# Nanobody edits against an Hpt domain-containing protein, worked through by position

The target is the Hpt domain-containing protein from Pseudoxanthomonas.

Target sequence: MKMGREQTPPYPVLAALLGGDGRKMRSILRVFHLSVSKDIEAIEQAAARGQWFVVLRLAHRISIGCRQIGEERMAEELISDVVSAIECARTGAGSFARQFRGARHGLIQVLNLAEAYAAADELDSVA

Starting binder, a nanobody, numbered sequentially along the chain: QVQLVESGGGVVQAGGSLRLSCAASGSNVDLKAMAWYRQAPGNVRRLVAAINSSGSLTNYEDSVRGRFTISRDNAENTVSLQMNSLKPEDTAIYYCNVRQSFYTRTSEDDSWGQGTQVTVSS

Predicted structure:
């Protein structure tokens, strides 16, 4: 009987790395969510000060985290969008904040999914 | 920095309802979890309810579950607490604050507003 669907667990890359340990997966995703949220704020603060090497370093750090949880497309788009946003700000063609808005939105969607997954078993997390 | 202003408190009879509101301003409010806390006379400030940044996840202390509802409006940067079936033990100063994560139990910001007083008479 083939009525059932193959269940691909959310975050299959992370699941393979952790041997399917749901407790560790939820913990990693909570840390990811917190770290990326802080790094978005830090990017915006650094950009307001014109600290473009700091902006790039933070974007790279976020992209590494994204790849580790299997968000390859977001990782690539983030770097491309940040480089373009820096160029716009440095040449006076626009502001960093305006050009970064799309990548910021995409990151928020990644963060929301990670948080929802980590919370799905929150009430069942007994040591 | 996020600035927070609480409102909506008052005096109400037991069994009554109040709706508290928290206006938030500042950078990156849309990234932050938010929570309501309360402090009764002689007690520490305690978590009442929390909501994540998207509004999709909520949590409540056991004594208010089913009676209180936390909600947020990210377009207006407001967080609300609908309080129904109020009891004298709900009497407290109510505060809102930001949390860096939905999963933390305490505020990450040491800056608190004046709060809004809720007094429930029997």
């Amino acid at each position: 009987m083939k009525m059932g669907r193959e269940q691909t667990p959310p975050y299959p890359v992370l699941a393979a790395l952790l041997g399917g340990d749901g407790r560790k997966m939820r913990s990693i995703l909570r840390v990811f969510h917190l770290s990326v949220s802080k790094d978005i704020e830090a990017i915006e603060q650094a950009a307001a000060r014109g600290q473009w090497f700091v902006v790039l370093r933070l974007a790279h750090r976020i992209s590494i985290g994204c790849r580790q949880i299997g968000e390859e497309r977001m990782a690539e788009e983030l770097i491309s969008d940040v480089v373009s946003a820096i160029e716009c700000a440095r040449t006076g063609a626009g502001s960093f904040a305006r050009q970064f808005r799309g990548a910021r939105h995409g990151l928020i969607q990644v963060l929301n999914l990670a948080e929802a997954y980590a919370a799905a078993d929150e009430l069942d997390s007994v040591a | 920095q996020v600035q927070l202003v609480e409102s909506g408190g008052g005096v109400v009879q037991a069994g009554g309802s109040l709706r508290l509101s928290c206006a938030a301003s500042g950078s990156n409010v849309d990234l932050k979890a938010m929570a309501w806390y309360r402090q009764a006379p002689g007690n520490v400030r305690r978590l009442v309810a929390a909501i994540n940044s998207s509004g999709s996840l909520t949590n409540y202390e056991d004594s208010v579950r089913g009676r209180f509802t936390i909600s947020r409006d990210n377009a207006e940067n407001t967080v609300s607490l609908q309080m129904n079936s109020l009891k004298p033990e709900d009497t407290a100063i109510y505060y809102c604050n930001v949390r860096q994560s939905f999963y933390t139990r305490t505020s990450e910001d040491d800056s608190w507003g004046q709060g809004t007083q809720v007094t429930v008479s029997s």

Whether a design is said to bind better or worse rests on a computed estimate of its interface; the structures are modelled too, and nothing here was measured.

## CDR3 position 103 and its surroundings

Engineered into the starting binder, the A33T, S101A and Y103F edits were predicted to tighten binding to the target. In the parent, the binder's Tyr103 lay against target Arg30, Glu115, Ala118 and Ala119, and its side chain hydrogen-bonded to the backbone of Glu115 and Ala119. Phe103 gave up those hydrogen bonds but kept the packing and extended it to target His33 and Leu34. An apolar ring probably suits Leu34 and the alanines, though the three edits came together and can't be ranked. Thr33 and Ala101 made only light contacts. Elsewhere, the binder's Ser53 gained a hydrogen bond to target Asn112, and Asn59 gained one to the backbone of Glu122. Leu57 moved its packing from Ala119 to Ala116, and Asn52 no longer packed against Glu115. This design became the parent.

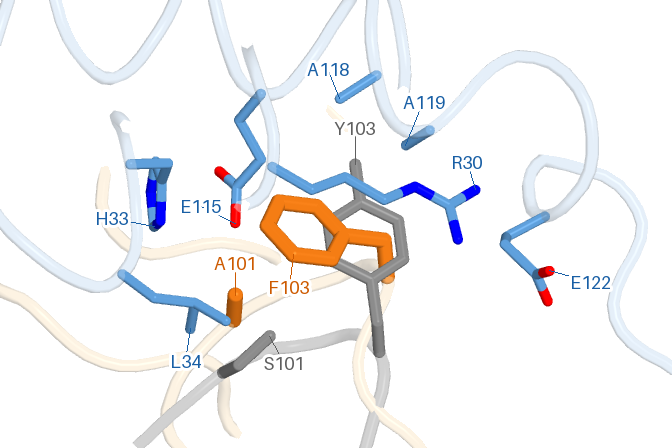
Close-up of Y103F and S101A, with the old side chains in gray, the new ones in orange, and target Arg30, His33, Leu34, Glu115, Ala118, Ala119 and Glu122 in blue. Throughout, dashed lines are the polar contacts of just the one model drawn; some don't hold up in repeat predictions, and the text doesn't count them.

## CDR2 and CDR3 around target Glu115

The parent was then changed by N52K and F102N. What followed for predicted binding was severe impairment. In the parent, the binder's Asn52 hydrogen-bonded to target Glu115. Phe102 also used its backbone to hydrogen-bond to Glu115, while packing against Glu115 and Leu123. With both edits in place, the model no longer settled on a reliable way of docking, so there are no new contacts to read. Lys52 should suit an acidic neighbor by charge; the smaller, polar Asn102 offers less apolar surface, which may have hurt. The pair can't be separated, and the parent stayed as it was.

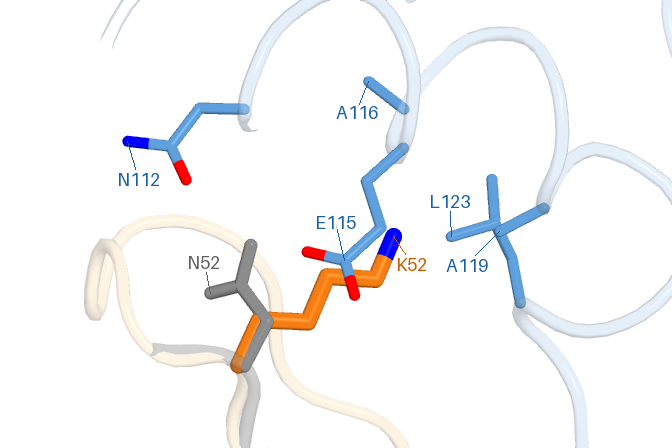
Close-up of N52K laid onto the earlier design's pose, with target Asn112, Glu115, Ala116, Ala119 and Leu123 drawn.

Carrying N28K, S53N and F102R, the next design was predicted to be a far weaker binder than the parent. Before the edits, the binder's Asn28 packed against target Glu41 and hydrogen-bonded to Glu44 and Arg104. Ser53 hydrogen-bonded to target Asn112, and Phe102 held the same place beside Glu115 and Leu123 as before. Afterward, no dependable docking emerged. Lys28 would match the two glutamates by charge but not Arg104, so charge alone gives no clean explanation, and any of the three edits could be responsible. The parent was kept.

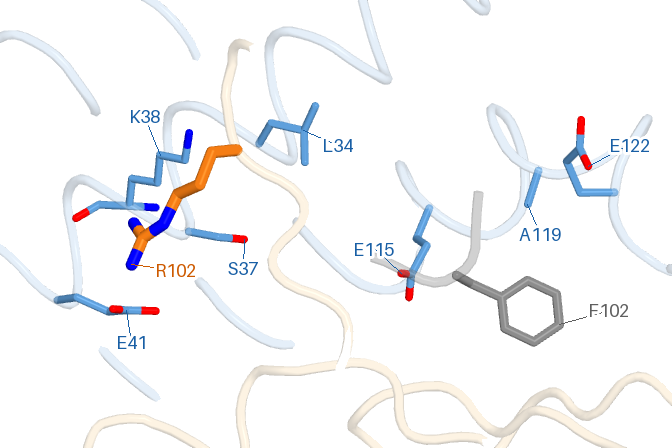
Close-up of F102R laid onto the earlier design's pose, with target Leu34, Ser37, Lys38, Glu41, Glu115, Ala119 and Glu122 drawn.

Predicted binding was examined next for a design with G55S and Q100P, and the result was a gain over the parent. The contacts don't explain it well. Position 55, in CDR2, had no steady contact with the target as either glycine or serine. In CDR3, the binder's Gln100 had packed against target Leu34, whereas Pro100 only grazed His33 and Leu34. Proline is stiffer than glutamine and might steady the loop, but that is a guess, and the two edits were not tested apart. Both were carried forward in the new parent.

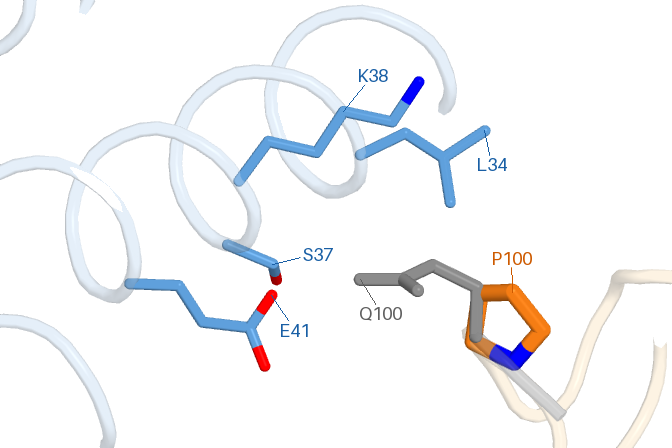
Close-up of Q100P, with target Leu34, Ser37, Lys38 and Glu41 drawn.

## CDR1, with positions 57 and 103

With D30H, L31F and F103L, the predicted hold of the binder on the target loosened greatly. In the parent, the binder's Asp30 formed a salt bridge with target Arg104, Leu31 packed against Ile40 and Ile108, and Phe103 covered Arg30, His33, Leu34, Glu115, Ala118 and Ala119. None of these could be traced afterward, because the model found no trustworthy pose. Histidine lacks aspartate's negative charge, so losing the match to Arg104 is one plausible cause. The other two edits kept apolar side chains but changed their shape, and their shares are unknown. The parent did not change.

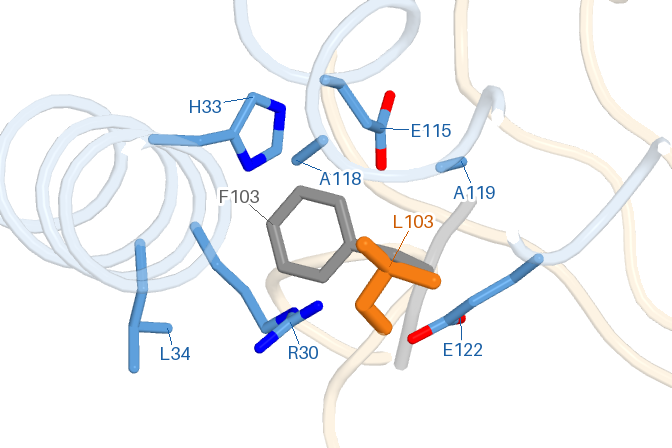
Close-up of F103L, with target Arg30, His33, Leu34, Glu115, Ala118, Ala119 and Glu122 drawn.

Engineered into the same parent, the N28G, L57Y and R105L edits were predicted to loosen binding to the target by a wide margin. The binder's Asn28 had packed against target Glu41 and hydrogen-bonded to Glu44. Leu57 had packed against Glu115 and Ala116, while Arg105 had paired with Glu122 and packed against Ala127. Here too the model gave no settled docking. Gly28 has no side chain with which to replace asparagine's contacts, which may have contributed; nothing isolates it from the changes at 57 and 105. The parent remained in place.

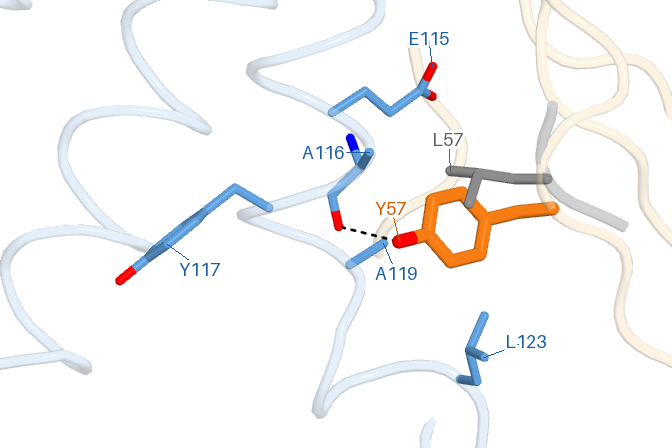
Close-up of L57Y, with target Glu115, Ala116, Tyr117, Ala119 and Leu123 drawn.

The parent was next changed by S53T and F103L. What followed for predicted binding was, again, severe impairment. The binder's Ser53 had made only slight contact with target Asn112, whereas Phe103 had its broad contact with Arg30, His33, Leu34, Glu115, Ala118 and Ala119. No reliable pose came back for the edited binder. Leucine is apolar but has no aromatic ring, so it may not fill the space that phenylalanine covered. S53T was present too, so the result can't be pinned on position 103. The design was set aside.

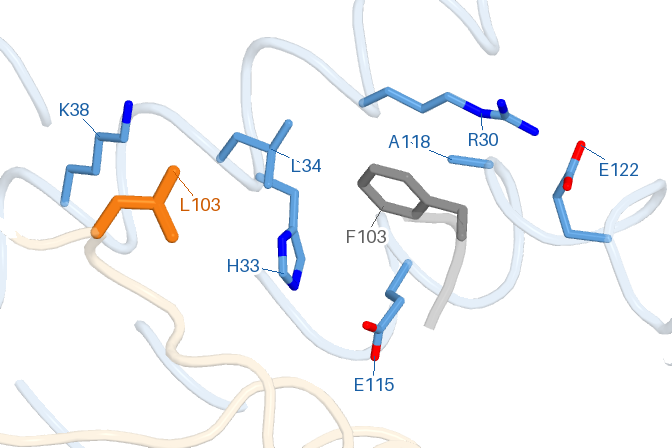
Close-up of F103L laid onto the earlier design's pose, with target Arg30, His33, Leu34, Lys38, Glu115, Ala118 and Glu122 drawn.

## CDR2 and the target's Ile108 to Ala116 stretch

Carrying S54L alone, the binder was predicted to be a stronger binder than the parent. The binder's Ser54 had only skimmed target Asn112; Leu54 packed against Ile108, Gln109 and Asn112. The larger apolar side chain probably gains from covering Ile108. Asn52 and Ser56 of the binder also gained hydrogen bonds to Asn112. The salt bridge between the binder's Arg105 and target Glu122 disappeared, yet the prediction still improved. As a single edit, this gain belongs to S54L, which passed into the new parent.

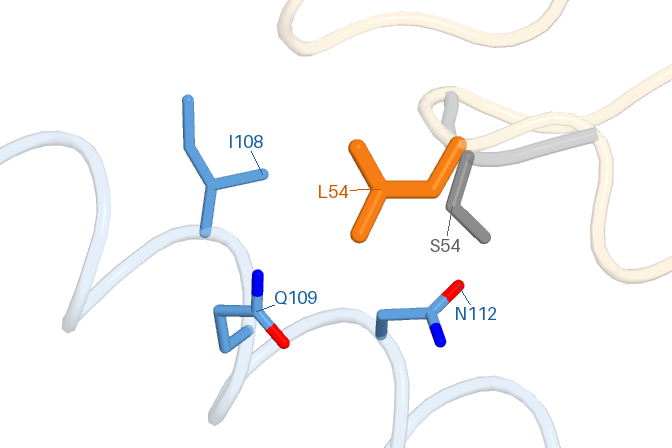
Close-up of S54L, with target Ile108, Gln109 and Asn112 drawn.

Predicted binding was then examined for a design with L57D and F102Y, and the result was a large loss relative to the parent. The binder's Leu57 had packed against target Glu115 and Ala116, and Phe102 had packed against Glu115 while its backbone hydrogen-bonded there. The edited binder had no dependable pose. Asp57 would bring a negative charge toward the negative Glu115, a likely handicap. Tyr102 stays aromatic but adds a hydroxyl, and its own effect is hidden by the pairing. The parent carried on unchanged.

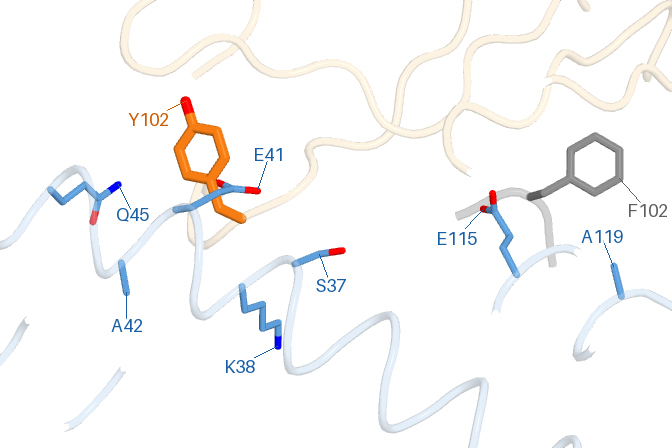
Close-up of F102Y laid onto the earlier design's pose, with target Ser37, Lys38, Glu41, Ala42, Gln45, Glu115 and Ala119 drawn.

With D30E, L31E and L57R, the binder's predicted hold on the target loosened greatly. Asp30 had formed its salt bridge with target Arg104, Leu31 had packed against Ile40, Arg104 and Ile108, and Leu57 had packed against Glu115 and Ala116. The model reached no firm docking for the edited version. Glu30 keeps the negative charge, and Arg57 should suit Glu115, so charge matching evidently didn't rescue the combination. Glu31 puts a charged group where leucine met two isoleucines, which may be the weak point. The parent was retained.

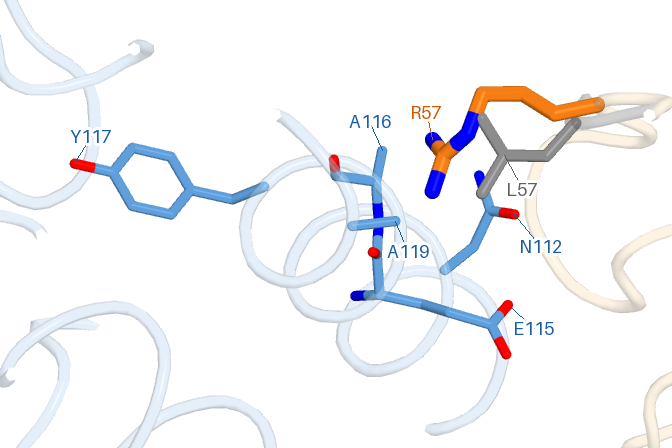
Close-up of L57R laid onto the earlier design's pose, with target Asn112, Glu115, Ala116, Tyr117 and Ala119 drawn.

## Position 31 and the CDR3 tip

Engineered into the parent, the L31Y and P100A edits were predicted to loosen binding to the target markedly. This time the contacts could be read. The binder's Tyr31 kept its packing on target Ile40 and Ile108, added Ser37, and hydrogen-bonded through its side chain to the Ser37 backbone, but lost Arg104. Ala100 grazed His33 and Leu34 just as Pro100 had. The hydrogen bond to Asn112 passed from the binder's Asn52 to Ser53. These changes don't account for so large a drop, and the two edits weren't separated. The parent was not replaced.

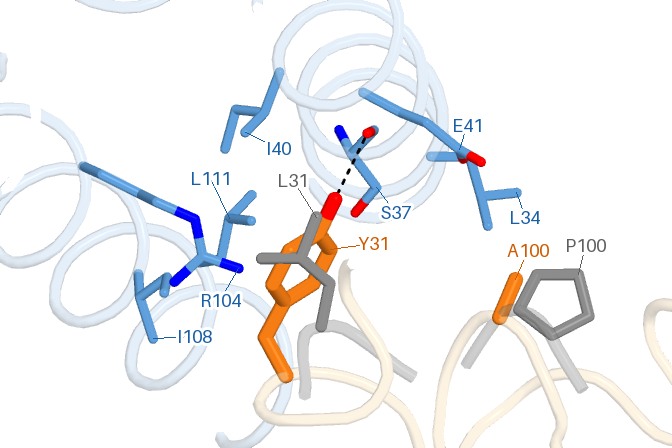
Close-up of L31Y and P100A, with target Leu34, Ser37, Ile40, Glu41, Arg104, Ile108 and Leu111 drawn.

The parent was changed once more, by L54S, F103Y and T104R. What followed for predicted binding was severe impairment. The whole binder shifted in the model. Ser54 kept target Asn112 but lost Ile108 and Gln109; Tyr103 lost all the steady contacts of Phe103; and Arg104 of the binder lost Thr104's packing on target Leu34. Hydrogen bonds from the binder's Asn52 and Ser56 to Asn112 also went, with only partial replacement by Ser53. Tyrosine had packed here in the starting binder, so it isn't inherently excluded; bulky, charged Arg104 may have helped to displace the loop. The parent stood.

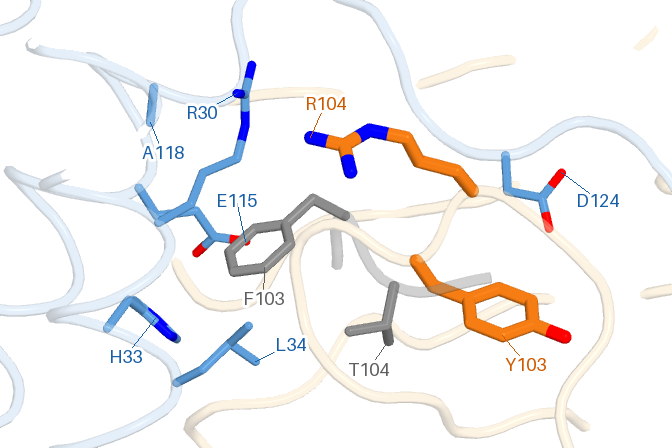
Close-up of F103Y and T104R, with target Arg30, His33, Leu34, Glu115, Ala118 and Asp124 drawn.

Carrying F103E and nothing else, the binder was predicted to be far weaker than the parent. Phe103 had packed against target Arg30, His33, Leu34, Glu115 and Ala118; with Glu103, the model no longer produced a credible pose. Glutamate has no ring and would carry a negative charge close to target Glu115, which probably outweighs any attraction to Arg30. Because this was a lone edit, the predicted loss can be assigned to it. The parent stayed.

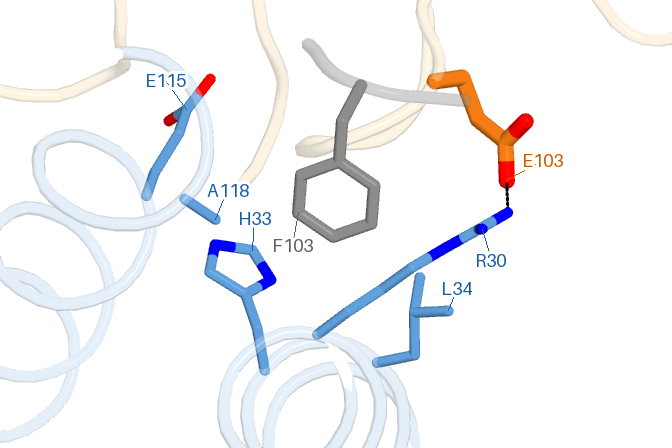
Close-up of F103E, with target Arg30, His33, Leu34, Glu115 and Ala118 drawn.

Predicted binding was examined for T104F by itself, and the result was a loss relative to the parent. Both the binder's Thr104 and its replacement, Phe104, packed against target Leu34, and Ser53 even gained a hydrogen bond to Asn112. The contacts therefore don't explain the decline. Phenylalanine is much bulkier, and the loop may pay for accommodating it. The parent kept its threonine.

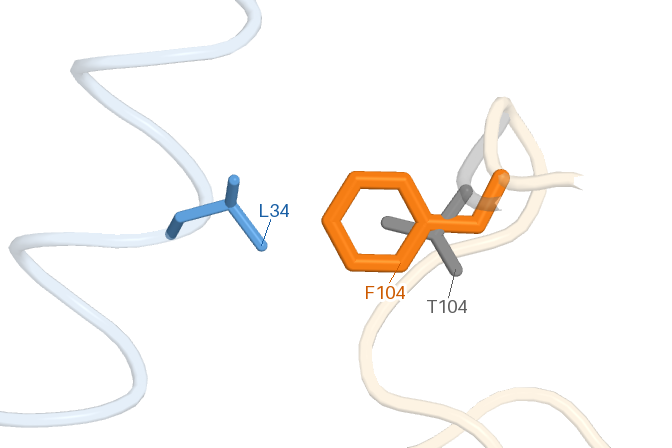
Close-up of T104F, with target Leu34 drawn.

With L54S, S55G and P100K, the binder's predicted hold on the target loosened. Ser54 barely reached target Asn112, having lost Leu54's packing on Ile108 and Gln109. Position 55 again had no steady contact, while Lys100 packed against Leu34 more firmly than Pro100 had. The binder's Asn52 and Ser56 lost their hydrogen bonds to Asn112, and Ser53 gained one. The smaller, polar Ser54 probably covers Ile108 less well, in line with the earlier single edit, but the other changes may matter too. The parent was left intact.

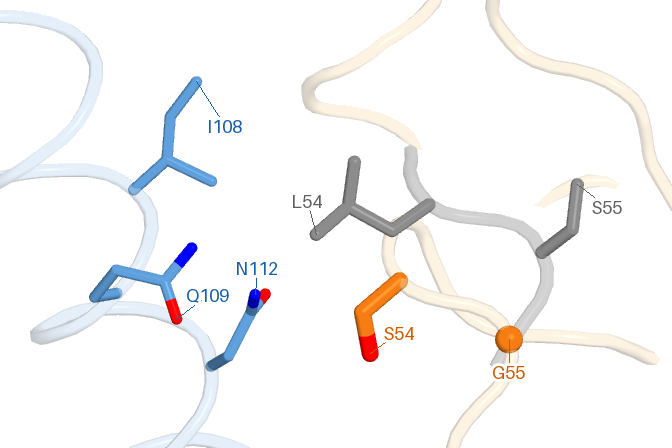
Close-up of L54S and S55G, with target Ile108, Gln109 and Asn112 drawn.

## The best design as a whole

The best design overall was the one that added S54L to the earlier A33T, S101A, Y103F, G55S and Q100P. It was predicted to bind far better than the starting binder, with a clearly defined modelled interface.

Best binder sequence: QVQLVESGGGVVQAGGSLRLSCAASGSNVDLKTMAWYRQAPGNVRRLVAAINSLSSLTNYEDSVRGRFTISRDNAENTVSLQMNSLKPEDTAIYYCNVRPAFFTRTSEDDSWGQGTQVTVSS

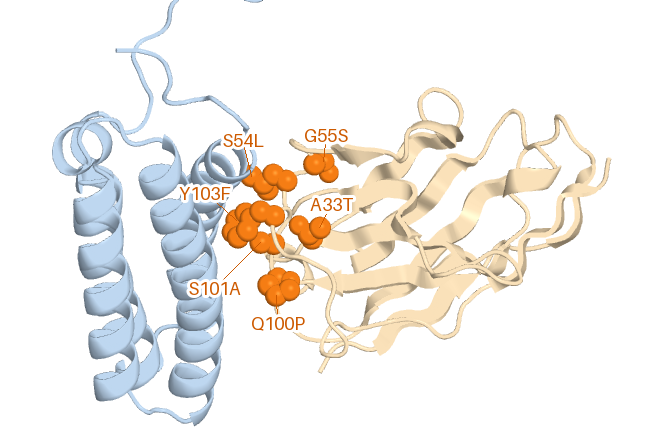
The whole final complex, with the target in pale blue, the binder in pale orange, and the side chains that differ from the start as orange spheres.

## What this target wants from a binder

The predictions favor a broad, apolar aromatic at binder position 103, against target Arg30, His33, Leu34, Glu115 and Ala118. Phenylalanine served best; glutamate is the clearest thing to avoid, since it failed alone. Leucine and a return to tyrosine also fared badly, but only alongside other edits.

At position 54, they favor leucine over serine, to cover target Ile108, Gln109 and Asn112. Nearby, Asn52 and Ser56 are worth keeping for their modelled hydrogen bonds to Asn112, with Asn52 also reaching Glu115.

In CDR1, the modelled interface pairs Asp30 with target Arg104 and Lys32 with Glu41, while Asn28 bonds to Glu44 and Arg104. Leu31 offers an apolar side chain to Ile40 and Ile108. Changes at 28, 30 and 31 all came with losses, always in company, so keeping these residues is the cautious choice rather than a proven need.

The same caution applies to Leu57 and Phe102 beside Glu115. An added acid there looks unwise, but a basic residue was no remedy in the combinations tried. At 104, compact threonine is favored over phenylalanine. Proline at 100 and serine at 55 belong to the best design, though their separate value remains unclear.